Minibinder designs against an Elysia death domain-containing protein

The target was a death domain-containing protein from Elysia, possibly a single domain of it, and the binder was a 64-residue minibinder.

Target sequence: MTEEATPRPGTKREPEVLTDASLTILAHGVGGQDLKGLELAMYLNIPTTTIINCINEVTSVALTDEGTENERSSVALSCILLWKSMTKDTKTRERVKSLEKALREIGKPDVADLFMERHQNNMELSGDIFQ

Starting binder: RRRRRRRRAAAAFADDDDDDAAAIALLRIFRRAGALGRFYRIMRRPYDYDDDYLSSLVVKHVLA

Modelled complex:
Amino acid sequence: MTEEATPRPGTKREPEVLTDASLTILAHGVGGQDLKGLELAMYLNIPTTTIINCINEVTSVALTDEGTENERSSVALSCILLWKSMTKDTKTRERVKSLEKALREIGKPDVADLFMERHQNNMELSGDIFQ
Amino acid sequence: RRRRRRRRAAAAFADDDDDDAAAIALLRIFRRAGALGRFYRIMRRPYDYDDDYLSSLVVKHVLA
Repeated sequence: MTEEATPRPGTKREPEVLTDASLTILAHGVGGQDLKGLELAMYLNIPTTTIINCINEVTSVALTDEGTENERSSVALSCILLWKSMTKDTKTRERVKSLEKALREIGKPDVADLFMERHQNNMELSGDIFQ
Repeated sequence: RRRRRRRRAAAAFADDDDDDAAAIALLRIFRRAGALGRFYRIMRRPYDYDDDYLSSLVVKHVLA
């Protein structure tokens, strides 16, 4: 067991609710419902041109056709991961609050409550929040 | 040959054209889903877009 490895950057800690795993759970649980993934991206203040680029990178299929839930979830994930990258220098408190508020704005206060509960307990999101 | 007379408003218009194209693409997605009201509400808050601009997009690209 060796740990003489390069020191980790000690100034940035990724909260457990904002890991790629957590955001994947969130995108798949919310992003396929109606247009809520796109609405979430819009409330996160992702530029409209960026949202359209994410859509085009995921699919050429119309996102509103029946059976496009997976594509809508994938677009939501792409947007949320980009949002995480765009806000990498924003304070953790503000990043978490922005996502919580966006979840409330799209009409998912139950998901927002669970998201904040998991954050306060230093826990990753899991699929059971979408029961 | 043809000189482009571009004021500073025209340069801003070019930026607005890129935003217009993206806004139109989103509008069409929400229109297809029957959700123009939600699109309008979200795009107004807190917005770079005002009511006259959004109404123009809806008229030009939904009703025409």

The target's site was mostly helical, with nonpolar L35, L38, M42 and I52 lying among polar residues such as Y43, T48 and T64 and acidic D34, E39, D65 and E105. The binder faced it with helices 1 and 2, and every swap below was made in the binder. All structures and effects on binding were computed, and none was measured.

Design 1. Predicted binding after L26V and I42Y was sharply reduced. In the starting binder, L26 had rested against the target's M42, T48 and I52, and I42 against its E39, M42 and Y43. The variant could not be placed reliably. Valine may have been too short or tyrosine too bulky, but the pairing left the cause open.

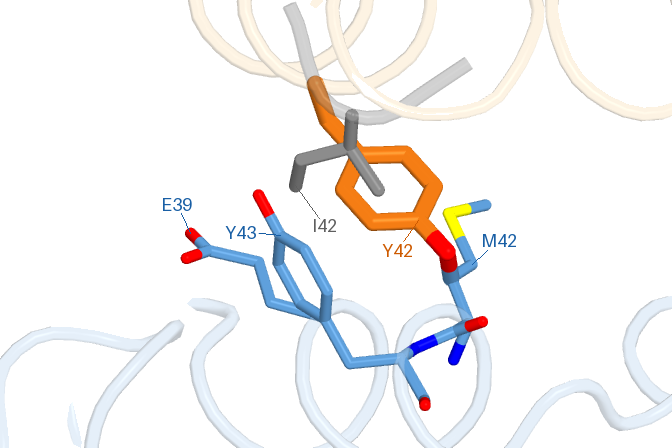
I42Y beside the target's E39, M42 and Y43, with the old side chain gray, the new one orange and target residues blue. Each close-up shows one of several predicted models, with close polar atoms joined by dashes; a bond that most other predictions lack is treated as absent in the text.

Design 2. Modelled affinity after F30K and R32L fell steeply. The binder's F30 had covered the target's L35, L38, E39 and M42, while R32 hydrogen-bonded to target T64 and formed a salt bridge with D65. No convincing complex emerged. Lysine would bring charge to a largely greasy patch, and leucine could make neither of arginine's polar bonds.

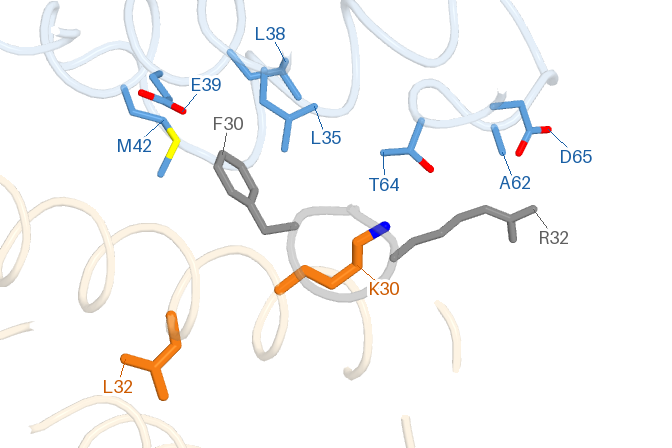
R32L and F30K overlaid on the earlier pose, with target L35, L38, E39, M42, A62, T64 and D65.

Design 3. Relative to the running best, F30A with A33P was expected to weaken binding greatly. Alanine removed the ring that had lain on the target's L35, L38 and M42. Proline replaced a helix 1 alanine touching target L35 and T64, and may have distorted the helix. The binding mode became uncertain.

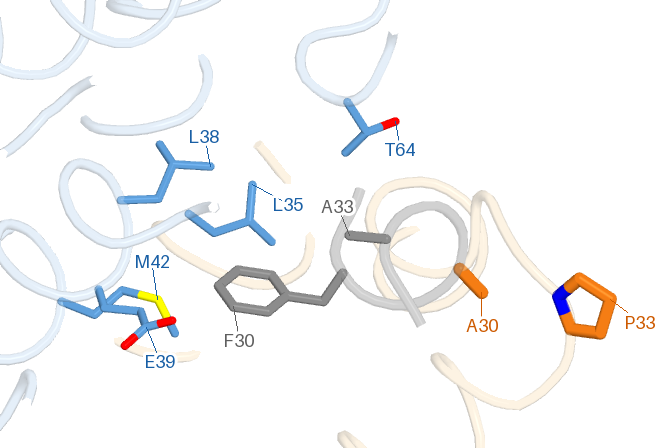
F30A and A33P overlaid on the earlier pose, with target L35, L38, E39, M42 and T64.

Design 4. The computed outcome of A35I and I42Y was a large loss. The binder's A35 had only grazed the target's L35, whereas I42 had sat against target E39, M42 and Y43. As in design 1, no dependable pose was found. That cast suspicion on the shared tyrosine, although it was never tried alone.

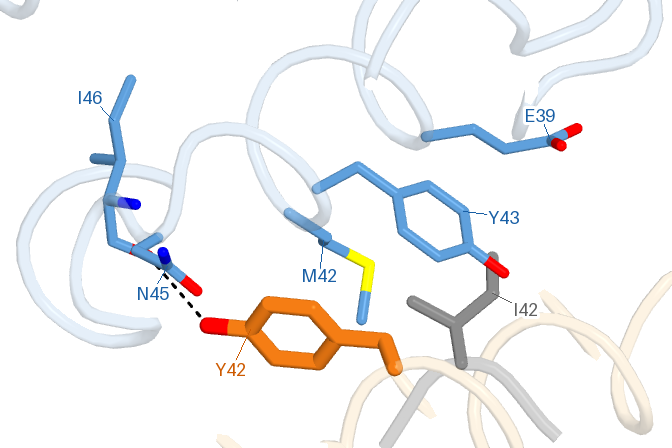
I42Y with target E39, M42, Y43, N45 and I46.

Design 5. Binding after F30Y and R41I was predicted to be much weaker. The binder's R41 had made only glancing contact with target Y43. Tyrosine kept the ring at position 30, yet the variant found no clear seat. Its hydroxyl may have been hard to bury near target L35, L38 and M42, though the loss of arginine could also have mattered.

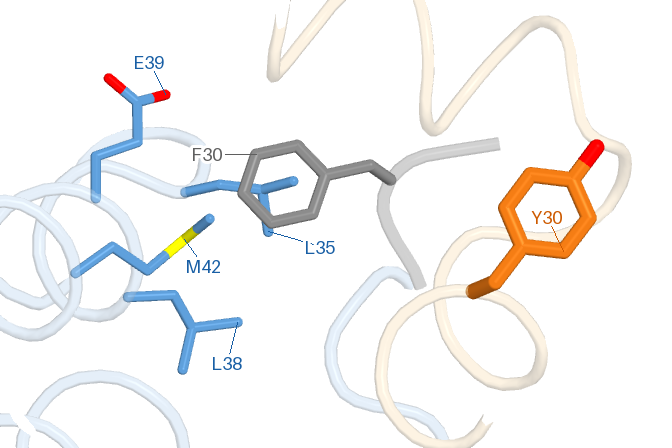
F30Y overlaid on the earlier pose, with target L35, L38, E39 and M42.

Design 6. Predicted affinity after L26I and I29G dropped sharply. The binder's L26 had met target M42, T48 and I52, and I29 had brushed L35, L38, I55 and T64. The complex was no longer well defined. Isoleucine branches closer to the backbone than leucine, and glycine removes a side chain and loosens helices, so either could have unsettled helix 1.

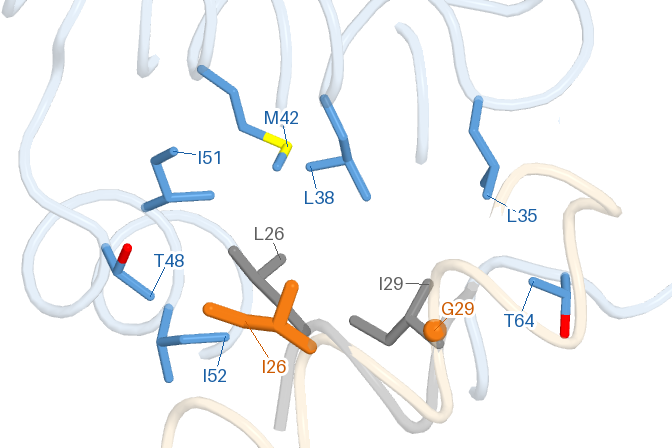
L26I and I29G overlaid on the earlier pose, with target L35, L38, M42, T48, I51, I52 and T64.

Design 7. The I29H and R38D variant greatly reduced modelled binding. The binder's R38 had formed salt bridges with the target's D34 and E39, which aspartate would be expected to repel. Histidine put a polar ring near target L35, L38 and I55. With no trustworthy pose, both explanations remained inferences.

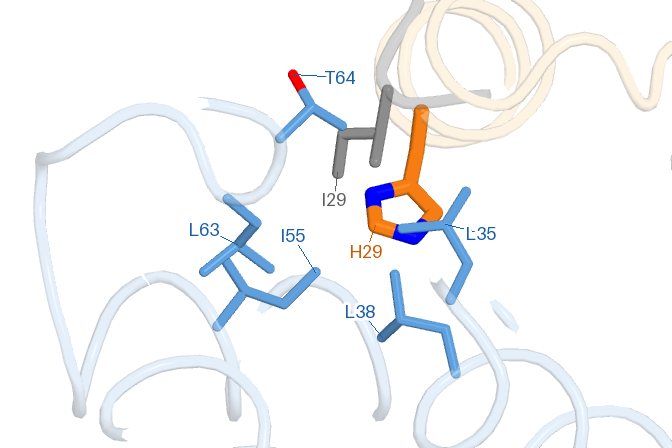
I29H overlaid on the earlier pose, with target L35, L38, I55, L63 and T64.

Design 8. The predicted outcome of A35Q and Y49L was an improvement, and this became the running best. Binder position 35 traded a light touch on target L35 for light touches on D34 and E39, while loop position 49 lost its faint contact with T48. More changed elsewhere. The binder's R38 gave up target D34 and hydrogen-bonded to the backbone of E105. Binder P46 settled against target Y43, and binder Y47 replaced M43 as a firm contact for target M42. The gain may have come from this reseating of helix 2, but neither swap could be credited alone.

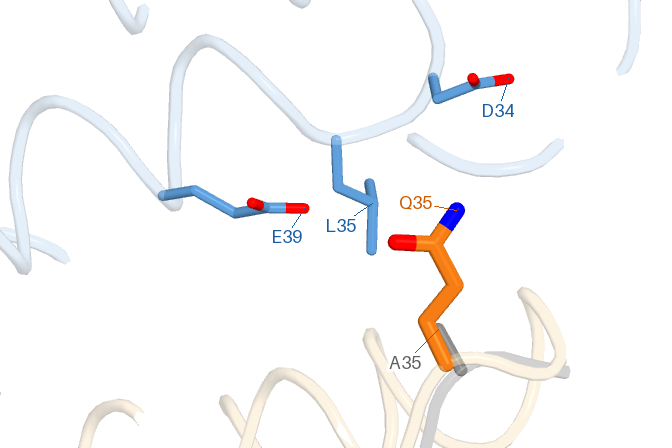
A35Q with target D34, L35 and E39.

Design 9. Computed binding after Q35E and R41L was greatly reduced. Binder E35 kept no lasting contact with the target, plausibly because its charge was unwelcome near D34 and E39. L41 skimmed target Y43 just as arginine had. A new salt bridge from binder R45 to target E105 did not make up the loss.

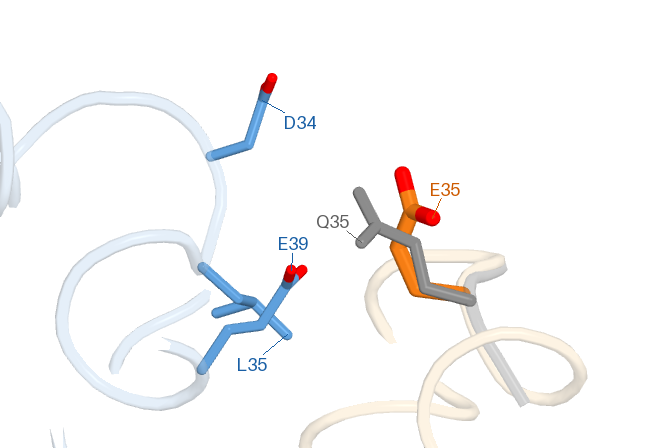
Q35E with target D34, L35 and E39.

Design 10. Affinity after F30I and I42M was predicted to be far lower. The binder's F30 and I42 had both pressed against the target's E39 and M42, and the variant had no reliable placement. Both replacements were hydrophobic, which suggested that shape mattered at one or both positions.

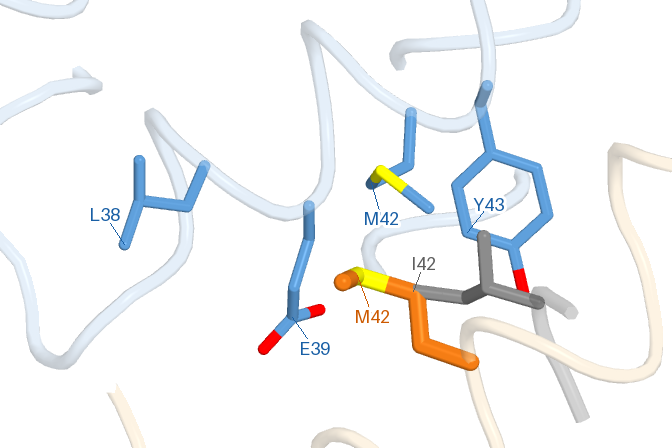
I42M with target L38, E39, M42 and Y43.

Design 11. Against the running best, Q35N with M43L weakened predicted binding severely. The binder's Q35 had only brushed target D34 and E39, and its M43 had only brushed M42 and T48. Even so, the pose became uncertain. Such light contacts did not explain the result.

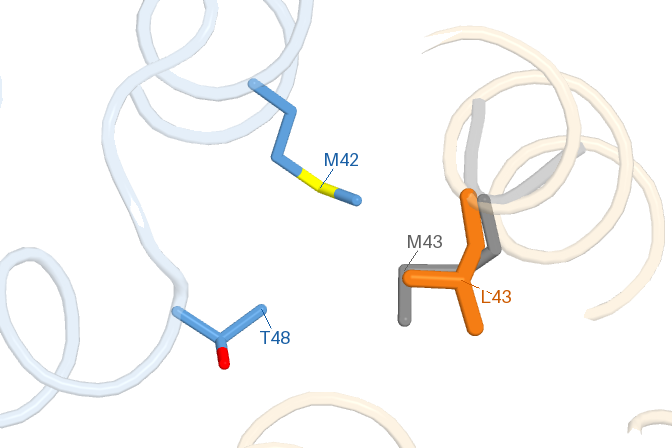
M43L with target M42 and T48.

Design 12. The modelled outcome of R38K and F39Y was a loss. Binder K38 kept the salt bridge to target E39, but lacked the hydrogen bond to the E105 backbone and lay near the target's positively charged K36. Binder Y39 met target M42 more loosely than phenylalanine had. Binder P46 also left target Y43, and Y47 lost both M42 and its hydrogen bond to the I46 backbone, suggesting a poorer fit along helix 2.

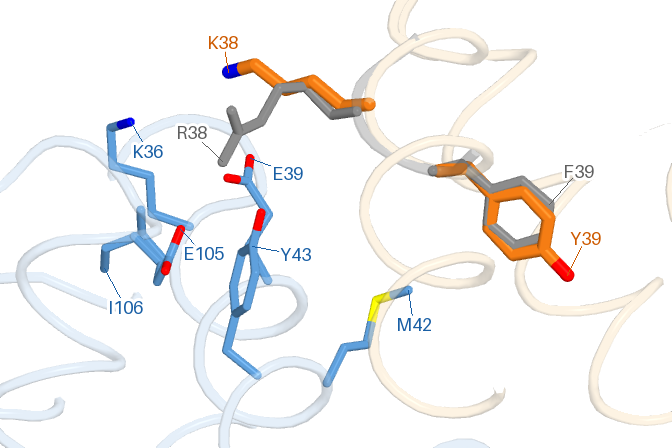
R38K and F39Y with target K36, E39, M42, Y43, E105 and I106.

Design 13. Predicted binding after D18S and L26W fell steeply. The binder's D18 had been marginal, just reaching target T49, whereas L26 had nestled against T48 and I52. No credible pose remained. Crowding by tryptophan seemed the likelier cause, though it was not isolated.

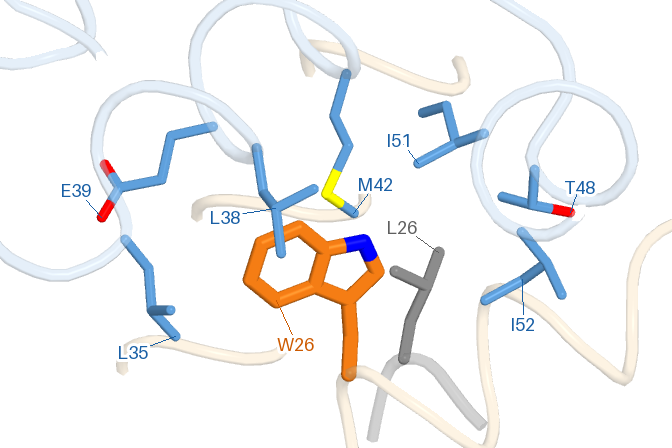
L26W overlaid on the earlier pose, with target L35, L38, E39, M42, T48, I51 and I52.

Design 14. Expected affinity after A33S and Y47F was much lower. Binder S33 kept target L35 but lost T64. The binder's Y47 had lain against target M42, I46 and T48 and hydrogen-bonded to the I46 backbone, whereas F47 merely grazed N45. Binder P46 lost target Y43 too. The tyrosine hydroxyl may have anchored this end of helix 2, though serine could have shared the blame.

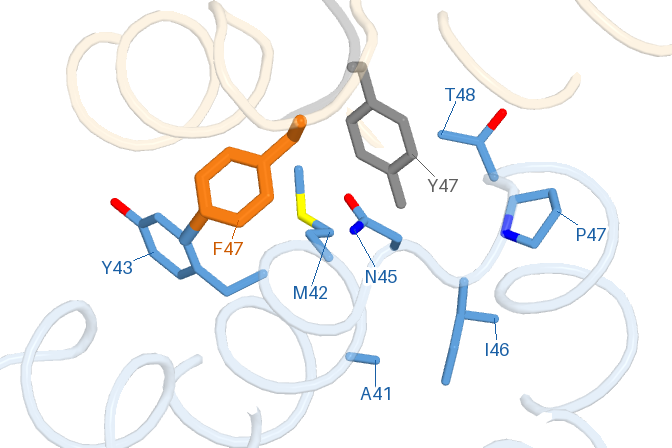
Y47F with target A41, M42, Y43, N45, I46, P47 and T48.

Design 15. The F13L and R38I variant cut computed binding heavily. Binder position 13 lost its hold on target T48. I38 lay against target L35, giving up arginine's bonds to E39 and the E105 backbone. The binder shifted, its R32 losing the polar bonds to target T64 and D65 and its Y47 leaving M42. The new greasy contact apparently could not replace these.

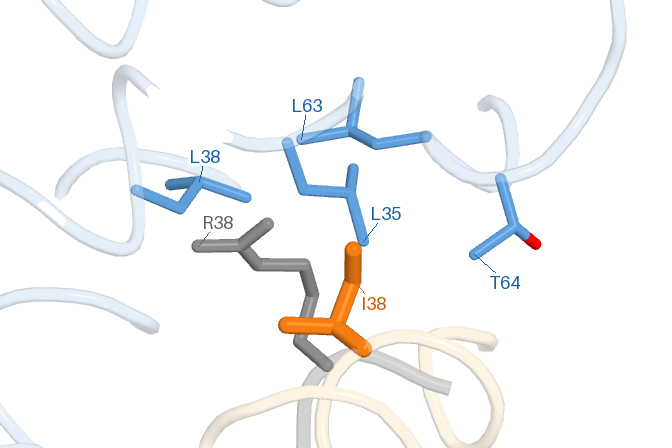
R38I, with the old binder overlaid on the new pose, beside target L35, L38, L63 and T64.

Design 16. The predicted outcome of I29L and R38S was weaker binding. Binder I29 had sat firmly on target L35, while leucine only skimmed L35, L38, I55, L63 and T64. Serine, short and uncharged, lost the salt bridge to target E39 and the bond to the E105 backbone. Binder A22 also came off target I52, so both helices seemed to grip less well.

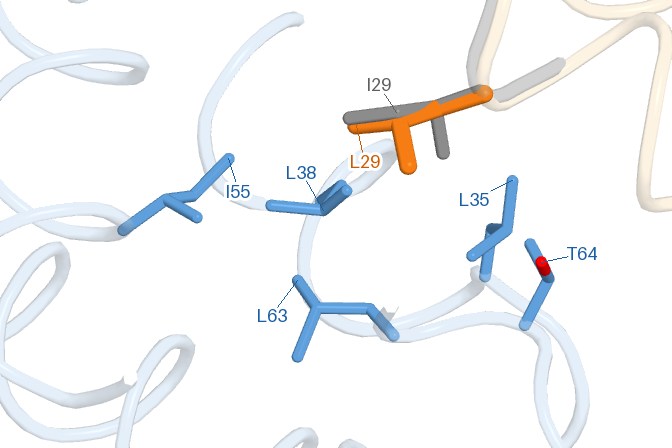
I29L with target L35, L38, I55, L63 and T64.

Design 17. Modelled binding after R32E and I42A was reduced. Binder E32 still touched target T64 but lost the hydrogen bond to it and the salt bridge to D65, which now faced a like charge. A42 kept target M42 and Y43 but no longer reached E39. Binder A22 lost target I52, and R38 lost the E105 backbone and lay near K36. Either swap could have contributed.

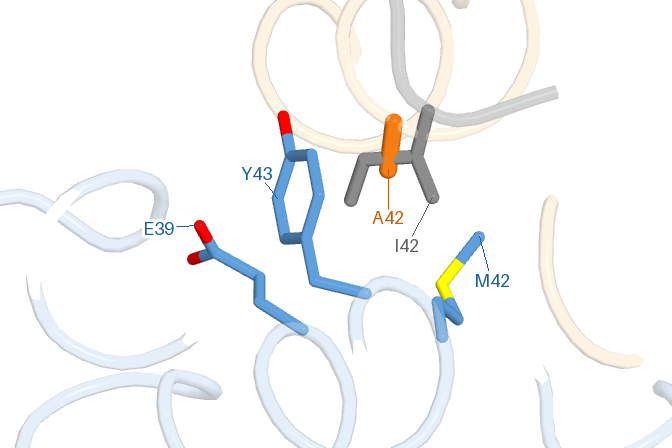
I42A with target E39, M42 and Y43.

Design 18. Predicted affinity after D19L and P46V improved, and both swaps were kept. Binder L19 touched target T48 and T49 as lightly as aspartate had. V46 kept proline's contact with target Y43 and added N45, and removing proline may have eased helix 2. Binder R45 formed a salt bridge with target E105, while R38 lost its backbone bond there and lay near K36. Design 9 had gained the same salt bridge and fared poorly, so that bond was no guarantee.

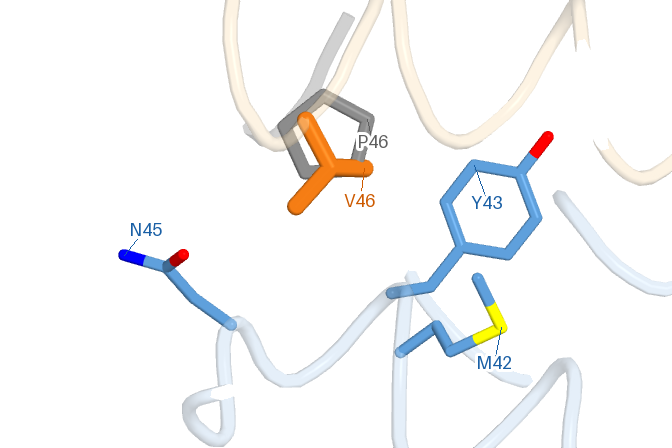
P46V with target M42, Y43 and N45.

Design 18 was the best overall. It carried D19L, A35Q, P46V and Y49L, had a confidently modelled interface, and was predicted to bind far better than the start.

Final binder: RRRRRRRRAAAAFADDDDLDAAAIALLRIFRRAGQLGRFYRIMRRVYDLDDDYLSSLVVKHVLA

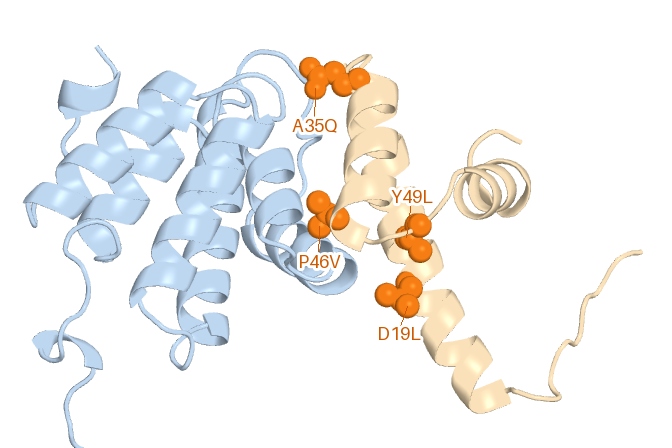
The final complex, with the target pale blue, the binder pale orange and side chains that differ from the start as orange spheres.

Swaps always came in pairs, so preferences at single positions remained inferences. The predictions favored keeping a closely fitted nonpolar core. On binder helix 1, small A22 and A25 and medium-sized L26 met the target's surface around I52, while I29, F30 and A33 covered the area around L35 and L38. Binder F30, F39, I42 and Y47 surrounded target M42. Every design that altered binder position 26, 29, 30, 33, 39 or 42 was predicted to bind less well, even with similar side chains.

Around that core, the predictions favored arginine at binder positions 32 and 38, facing target D65 and E39, and a tyrosine at 47 able to hydrogen-bond to the target's I46 backbone. The gains came at the margins, with neutral glutamine at 35, valine at 46 and leucines at 19 and 49. They argued against acidic side chains at binder positions 32, 35 and 38, proline or glycine in the contacting part of helix 1, and added bulk or polarity in the core.